Substitutions in a minibinder against 2-hydroxychromene-2-carboxylate isomerase

The surface covered by the binder was a patchwork of loops and helices on 2-hydroxychromene-2-carboxylate isomerase from Hyphomicrobiales, with aromatic and aliphatic side chains set among charged ones. All structures and binding effects described here were computed predictions, and none was measured.

Target sequence: MTARIETYYDFRSPYAYFADYRVRKGNLGFADDVEWVGRPIFIDVILNLQNGRDPWAPYVDTLIPPKRAYLMADIRRMAEFYGAPCRPSWKCPARPNQVPALCVASLLSGPTEKIFRSAIFDGLWHEQKDISHPAVLRELLSRAGGDPALLEQAGDPSVHDALTQQTVQAYQSGVFGTPTFVWNGEIFFGADRLDVLAWKINRAARQPA

Starting binder sequence: LEGMTREELKEYYRAKARELEAAGPEEIDRIRSLQLLLHDIMAEINKKATPEELEDDVEFNPIYV

Co-folded model of the target and the binder:
């Protein structure tokens, strides 16, 4: 039986990019094929809810200075450690709005969603593309084999509203950050938990109910 | 937004953030529009930033983890 792994992500999370890169690169120790299911969410909504704020409140970074300094350094070294191509923001002044890309992703499923998600991550973190630009989104959607009509559909306010609601529901189910992997109701947080996830799934497959 | 200076954009962001915080929970369309606008303003602020400003300006360069 193929294990089904839900992946909660926002494109603006560098660790979500590292997880996507690691999954694509493989060699994570999964004994059998698994089904990867993408779940785009708004990370700022998740973080607002953690701080007891309305999901739609303007997000305020609450990291204390030493933790922020640690994370900036860790992003650099984990990119190097994983071999993930990463053009850090201090060398690229633009940080595009990722919301339109998340809305497009929320309308996709299966292989199309997976290819599109990876293309957007690469576009943002490696290729320095403006992923908020409609022409970029159209190209990456086309590369994934997606219906070009979805680009206009993703601009409908109801799509944003649905994705916000899905994000709140993810938080209520225990998703507190990205990347988050869920298998059989068990949560694994962080790109550095993928090996543990593989170990757990392999072990379960060897121990029949 | 392209024609605004970085400091004008920061002032605009703060004004719209105050509008968003003041919005009633039933004002769904207004909340969504303000949220979308705030994302666009922040992207433009960062597009106009030097590398030093990106590192120093925590208010407009949050880390999402």
């Amino acid at each position: 039986m193929t294990a089904r792994i839900e992946t909660y992500y926002d494109f603006r999370s560098p660790y979500a990019y590292f997880a996507d890169y690691r999954v694509r690169k493989g060699n994570l120790g999964f004994a059998d094929d698994v089904e990867w299911v993408g779940r785009p969410i708004f990370i700022d909504v998740i973080l607002n809810l953690q701080n007891g704020r309305d999901p739609w409140a303007p997000y305020v970074d609450t990291l204390i200075p030493p933790k922020r300094a640690y994370l900036m350094a860790d992003i650099r070294r984990m990119a190097e450690f994983y071999g993930a191509p990463c053009r850090p923001s201090w060398k690229c002044p633009a940080r595009p709005n990722q919301v339109p890309a998340l809305c497009v992703a929320s309308l996709l499923s299966g292989p199309t969603e997976k290819i599109f998600r990876s293309a957007i991550f690469d576009g943002l973190w490696h290729e320095q593309k403006d992923i908020s630009h409609p022409a970029v989104l159209r190209e990456l959607l086309s590369r994934a084999g997606g219906d070009p009509a979805l680009l206009e559909q993703a601009g409908d306010p109801s799509v944003h509203d649905a994705l916000t609601q899905q994000t709140v529901q993810a938080y209520q189910s225990g998703v507190f950050g990205t990347p988050t992997f869920v298998w059989n109701g068990e949560i694994f947080f962080g790109a550095d938990r993928l090996d543990v996830l593989a170990w757990k799934i392999n072990r379960a497959a060897r121990q029949p109910a | 937004l392209e024609g605004m200076t970085r400091e004008e954009l920061k002032e605009y962001y703060r004004a719209k953030a105050r509008e968003l915080e003041a919005a009633g929970p039933e004002e769904i369309d207004r909340i969504r529009s303000l949220q979308l606008l705030l994302h666009d303003i922040m992207a433009e602020i960062n597009k106009k930033a030097t590398p030093e400003e990106l590192e120093d300006d925590v208010e407009f360069n949050p880390i999402y983890v």

The first helix of the 65-residue binder lay against target Trp56 and Pro58, and its second ran from target Asp161 and His160 toward Asn97 and Arg95. Its C-terminal loop reached target Tyr15, Arg68 and Leu71. Each variant was made from, and compared with, the best design so far, called the incumbent.

A17Q, in the first helix, was predicted to bind worse. Binder Ala17 had rested against target Pro58, and with glutamine there the complex could not be modelled reliably. The longer, polar side chain may have fitted poorly where a methyl group met the proline ring.

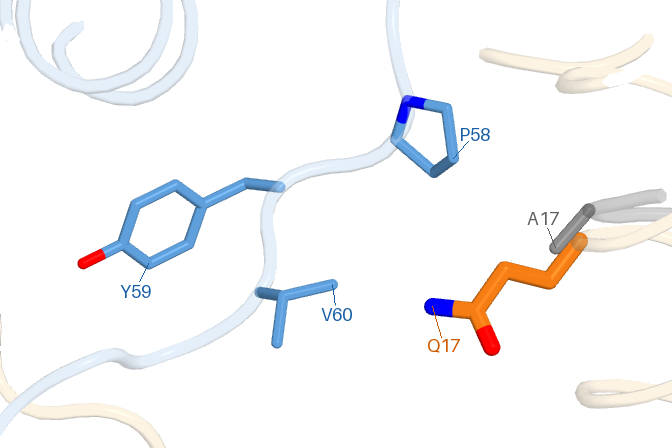
A17Q beside target Pro58, Tyr59 and Val60, with the old side chain in gray, the new in orange and target residues in blue. Throughout, dashed lines are the polar contacts of just the one model drawn; the text follows the consensus of the predictions, so the two can differ.

I28Q, in the second helix, left computed binding about the same and was not kept. Binder Ile28 had only grazed target Asp161, and glutamine found no lasting partner, so there was apparently little to lose.

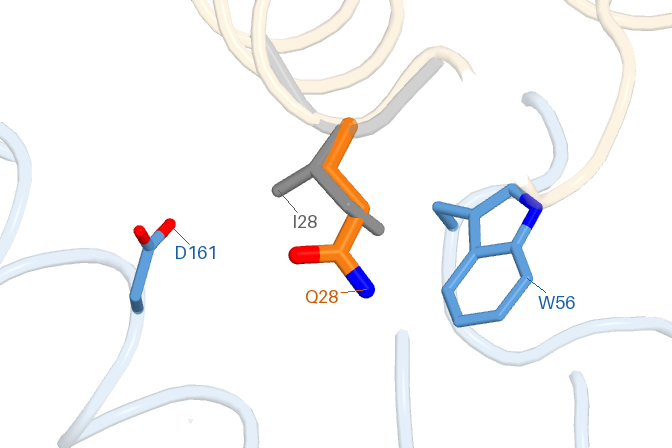
I28Q near target Trp56 and Asp161.

The loop substitution P62K was computed to be strongly unfavorable. Binder Pro62 had sat against target Tyr59 and Asp61, whereas the variant had no dependable placement. Proline restricts the backbone, and a flexible lysine may have loosened the loop, despite the acidic partner nearby.

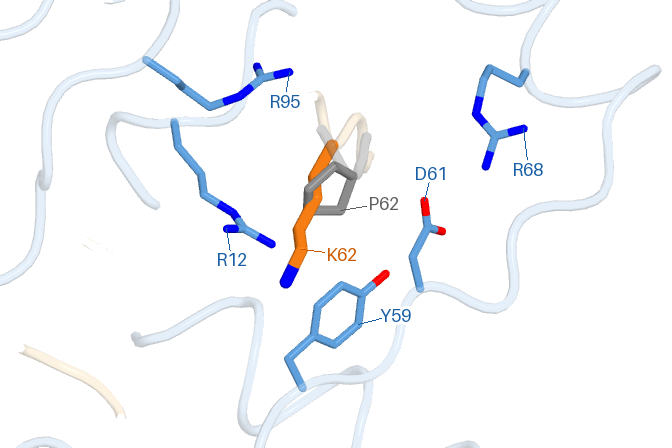
P62K among target Tyr59, Asp61, Arg68 and Arg95.

With Q35W, in the second helix, computed binding went up sharply, and the variant became the incumbent. Binder Gln35 had touched only target Trp56; tryptophan kept that contact and reached Phe42, Asp44, Val99 and His160. Its broad indole ring probably filled a partly hydrophobic space that glutamine had left open. Binder Arg32 also settled against target Trp56.

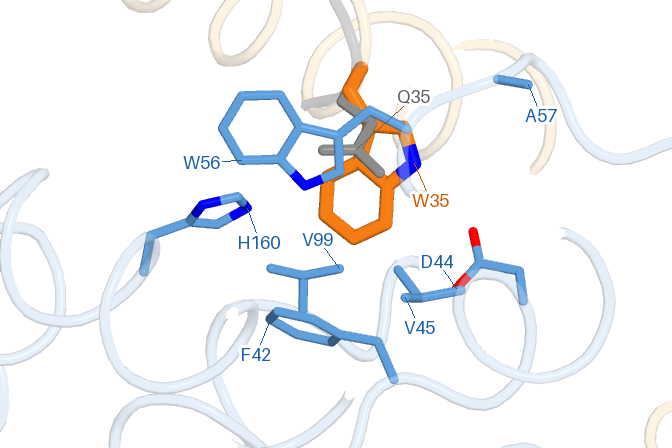
Q35W among target Phe42, Asp44, Trp56, Val99 and His160.

The combination of I28R, R32V and H39A was far less likely to bind, by the model. In the incumbent's second helix, Ile28 and Arg32 met target Trp56, and Arg32 also touched Pro157 and His160 and formed a salt bridge with Asp161. Binder His39 hydrogen-bonded to target Asp44 beside Asn97 and Val99. No trustworthy complex emerged; removing both polar links was a plausible cause, although no single substitution could be blamed.

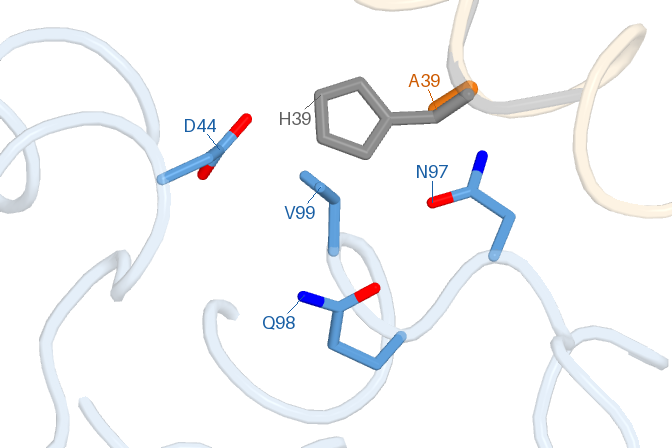
H39A overlaid on the earlier design's pose, with target Asp44, Asn97 and Val99.

E53Q made no appreciable difference to predicted binding, and the incumbent stood. Neither side chain at this third-helix position engaged the target consistently, although binder Ile28 lost its contact with target Trp56.

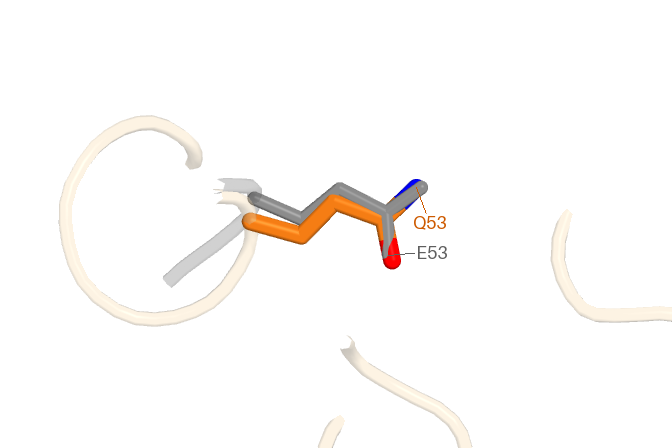
E53Q, with no target residue close enough to be drawn.

V65A, at the binder's C terminus, was computed to be roughly neutral and was not adopted. Like valine, alanine touched target Tyr15 and Leu71, suggesting that a methyl group sufficed. A backbone hydrogen bond to target Thr178 disappeared, while binder Tyr64 gained contact with target Leu47.

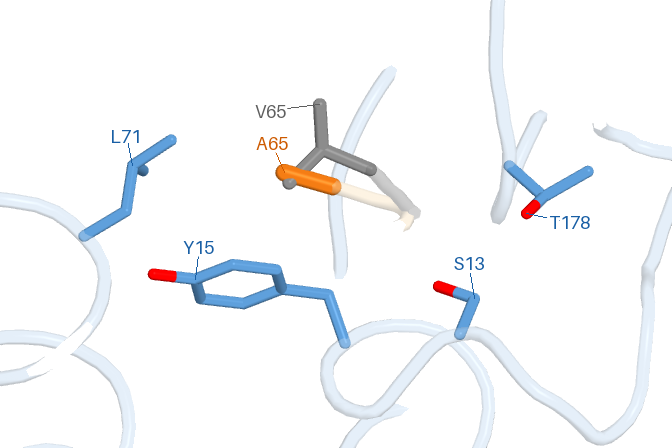
V65A beside target Tyr15, Leu71 and Thr178.

Together, E21L, L36T and H39D were predicted to bind much worse. Binder Glu21 had formed a salt bridge with target Arg53, Leu36 had leaned on target His160, and His39 had bonded to target Asp44. The variant could not be placed with confidence. Leucine could not supply the ion pair, threonine offered less nonpolar surface, and aspartate may have repelled Asp44, but these effects were not separated.

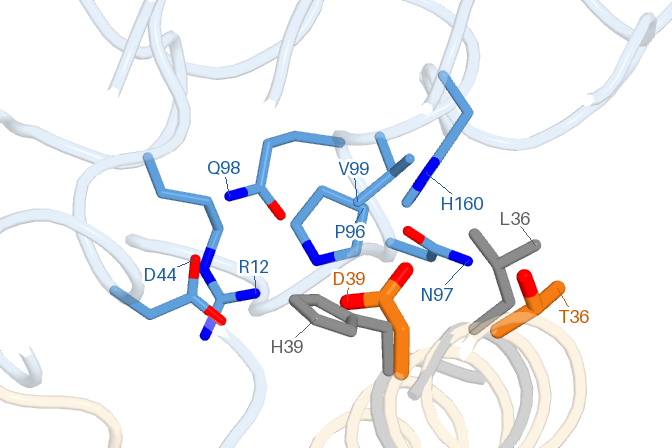
H39D and L36T overlaid on the earlier design's pose, with target Asp44, Asn97, Val99 and His160.

Computed binding held about level with H39Q, V58K and V65I, which were not carried forward. Binder Gln39 hydrogen-bonded to target Arg12 in place of Asp44. Binder Lys58 kept valine's contact with target Arg68, adding a salt bridge to Asp61 and a hydrogen bond to the Leu63 backbone. Binder Ile65 retained target Leu71 but lost Tyr15 and Thr178. Gains and losses may have cancelled.

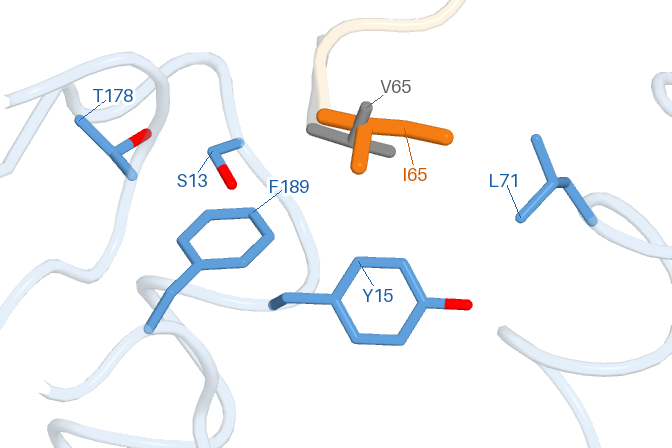
V65I near target Tyr15, Leu71, Thr178 and Phe189.

I31L, R32K and I63V, all conservative substitutions, sent computed binding steeply down. Binder Leu31 lost the contact that isoleucine had made with target Trp56. Binder Lys32 preserved the salt bridge to target Asp161 but no longer met Pro157 or His160. Binder Val63 stayed against target Leu63, Arg68 and Leu71 and added Met72, but lost a backbone hydrogen bond to Asp61. Side-chain shape thus seemed to matter, though at which position remained unclear.

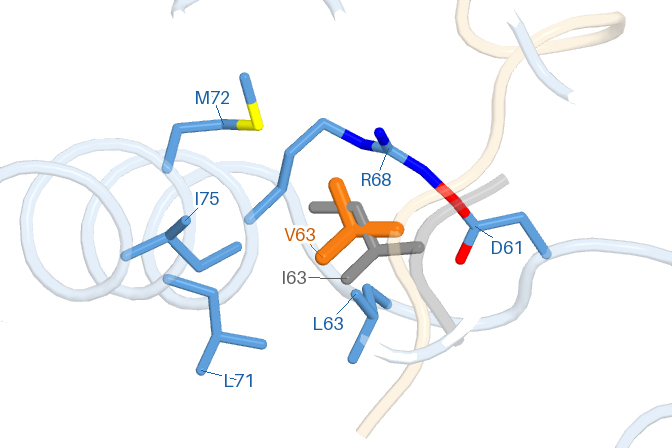
I63V among target Asp61, Leu63, Arg68, Leu71 and Met72.

The variant carrying Y13F, V58G and I63E was less likely to bind, by the model. Binder position 13 only brushed the target with either ring. Binder Gly58 gave up valine's packing against target Arg68, and Glu63 left the patch around target Leu63 and Leu71, probably because burying a carboxylate there was costly. Neighboring binder Tyr64 also lost target Ile43 and Tyr59. Either loop substitution could have contributed.

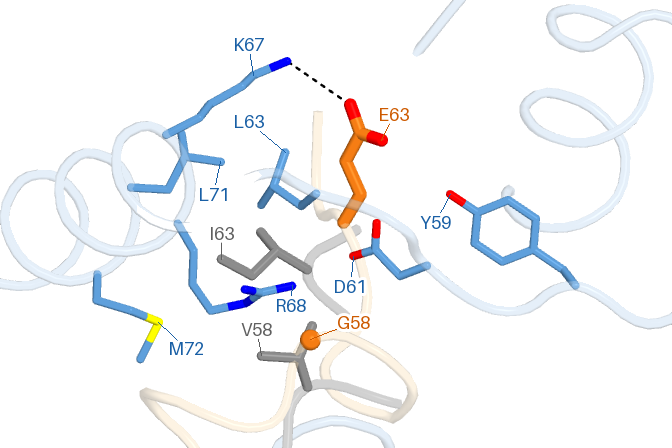
I63E and V58G with target Asp61, Leu63, Arg68 and Leu71.

I28T, I31K and V65A were jointly computed to be favorable, and all joined Q35W in the new incumbent. Binder Thr28 and Lys31 both maintained contact with target Trp56, and the lysine added a salt bridge to Asp54. Binder Met42 gained target Tyr59, while the binder's loop lost backbone hydrogen bonds to target Asp61 and Thr178. Because V65A alone had been neutral, the helix substitutions were the likelier source of the gain, perhaps through the new charge pair, but neither was tested alone.

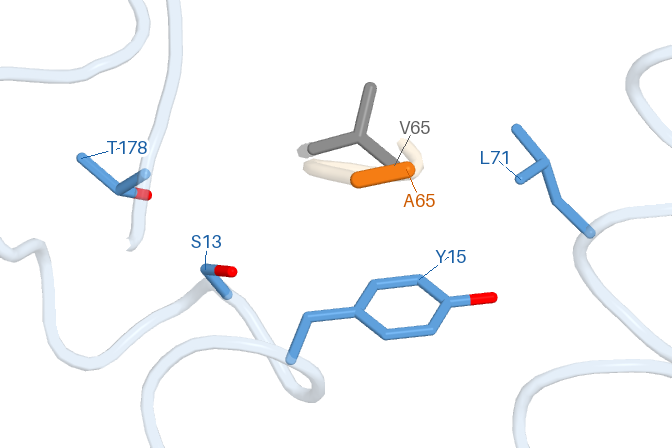
V65A with target Ser13, Tyr15, Leu71 and Thr178.

A43T was predicted to bind about as well as this incumbent and was set aside. In the second helix, alanine's packing against target Pro96 and Asn97 gave way to a hydrogen bond from threonine to the Asn97 backbone, apparently an even exchange.

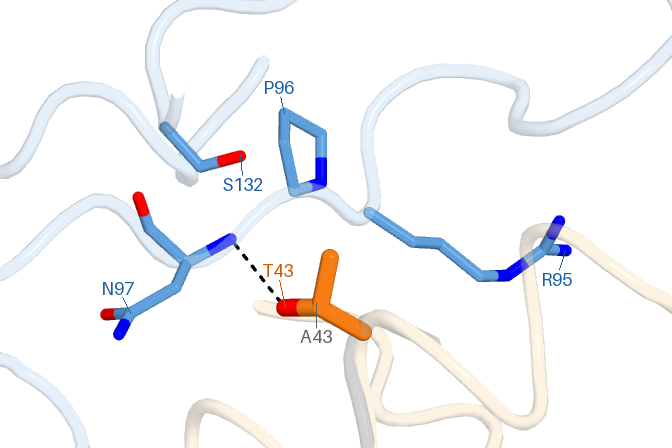
A43T beside target Arg95, Pro96 and Asn97.

With A65R, computed binding was essentially unchanged, and alanine stayed. Arginine kept target Tyr15 and traded Leu71 for Phe189, consistent with a chain end that accommodated very different side chains.

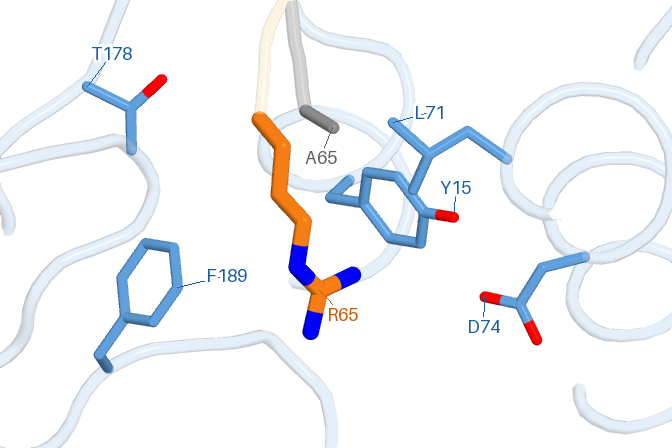
A65R near target Tyr15, Leu71 and Phe189.

L20V, L36F and E59L were together computed to be highly unfavorable. Binder Val20 still touched target Pro58, Phe36 added target Phe42 to leucine's contacts with Val99 and His160, and binder position 59 remained marginal. Elsewhere, binder Thr28, Arg32 and Met42 lost target Trp56, Pro157 and Tyr59, respectively. The larger ring may have displaced the second helix, but the contacts did not clearly explain so large a decline.

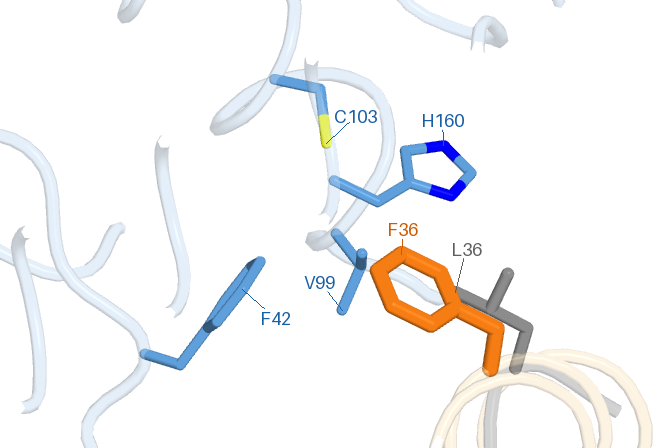
L36F among target Phe42, Val99, Cys103 and His160.

The best design overall carried I28T, I31K, Q35W and V65A. It was predicted to bind far better than the start, and its interface was modelled with confidence.

Final binder sequence: LEGMTREELKEYYRAKARELEAAGPEETDRKRSLWLLLHDIMAEINKKATPEELEDDVEFNPIYA

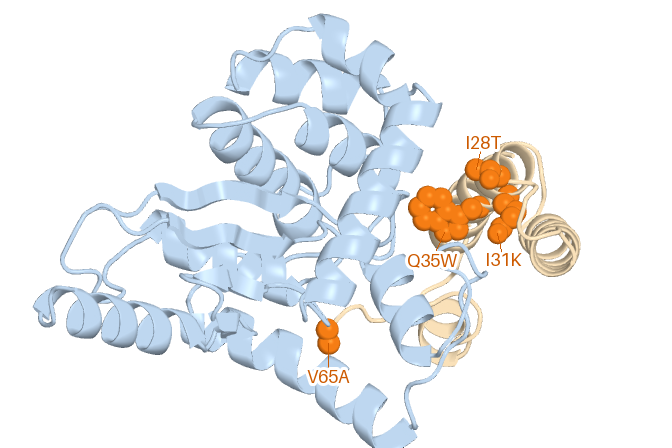
The final complex, with the target in pale blue, the binder in pale orange and side chains that differ from the start as orange spheres.

The predictions most clearly favored tryptophan at binder position 35, against target Phe42 and Trp56. Around it, on evidence from combined substitutions, they favored long charged side chains that both packed and paired: binder Lys31 with target Asp54, Arg32 with target Asp161, and Glu21 with target Arg53. Similar evidence supported leucine at binder position 36, a hydrogen-bonding histidine or perhaps glutamine at 39, and isoleucine at 63 against the target's aliphatic patch. Single substitutions supported keeping the small Ala17 and the rigid Pro62, whereas binder positions 28, 43, 53 and 65 tolerated some change. The predictions argued against glutamine at 17 and lysine at 62 and, less directly, against acidic residues at 39 or 63, an aromatic ring at 36, and treating conservative exchanges in the interface as harmless.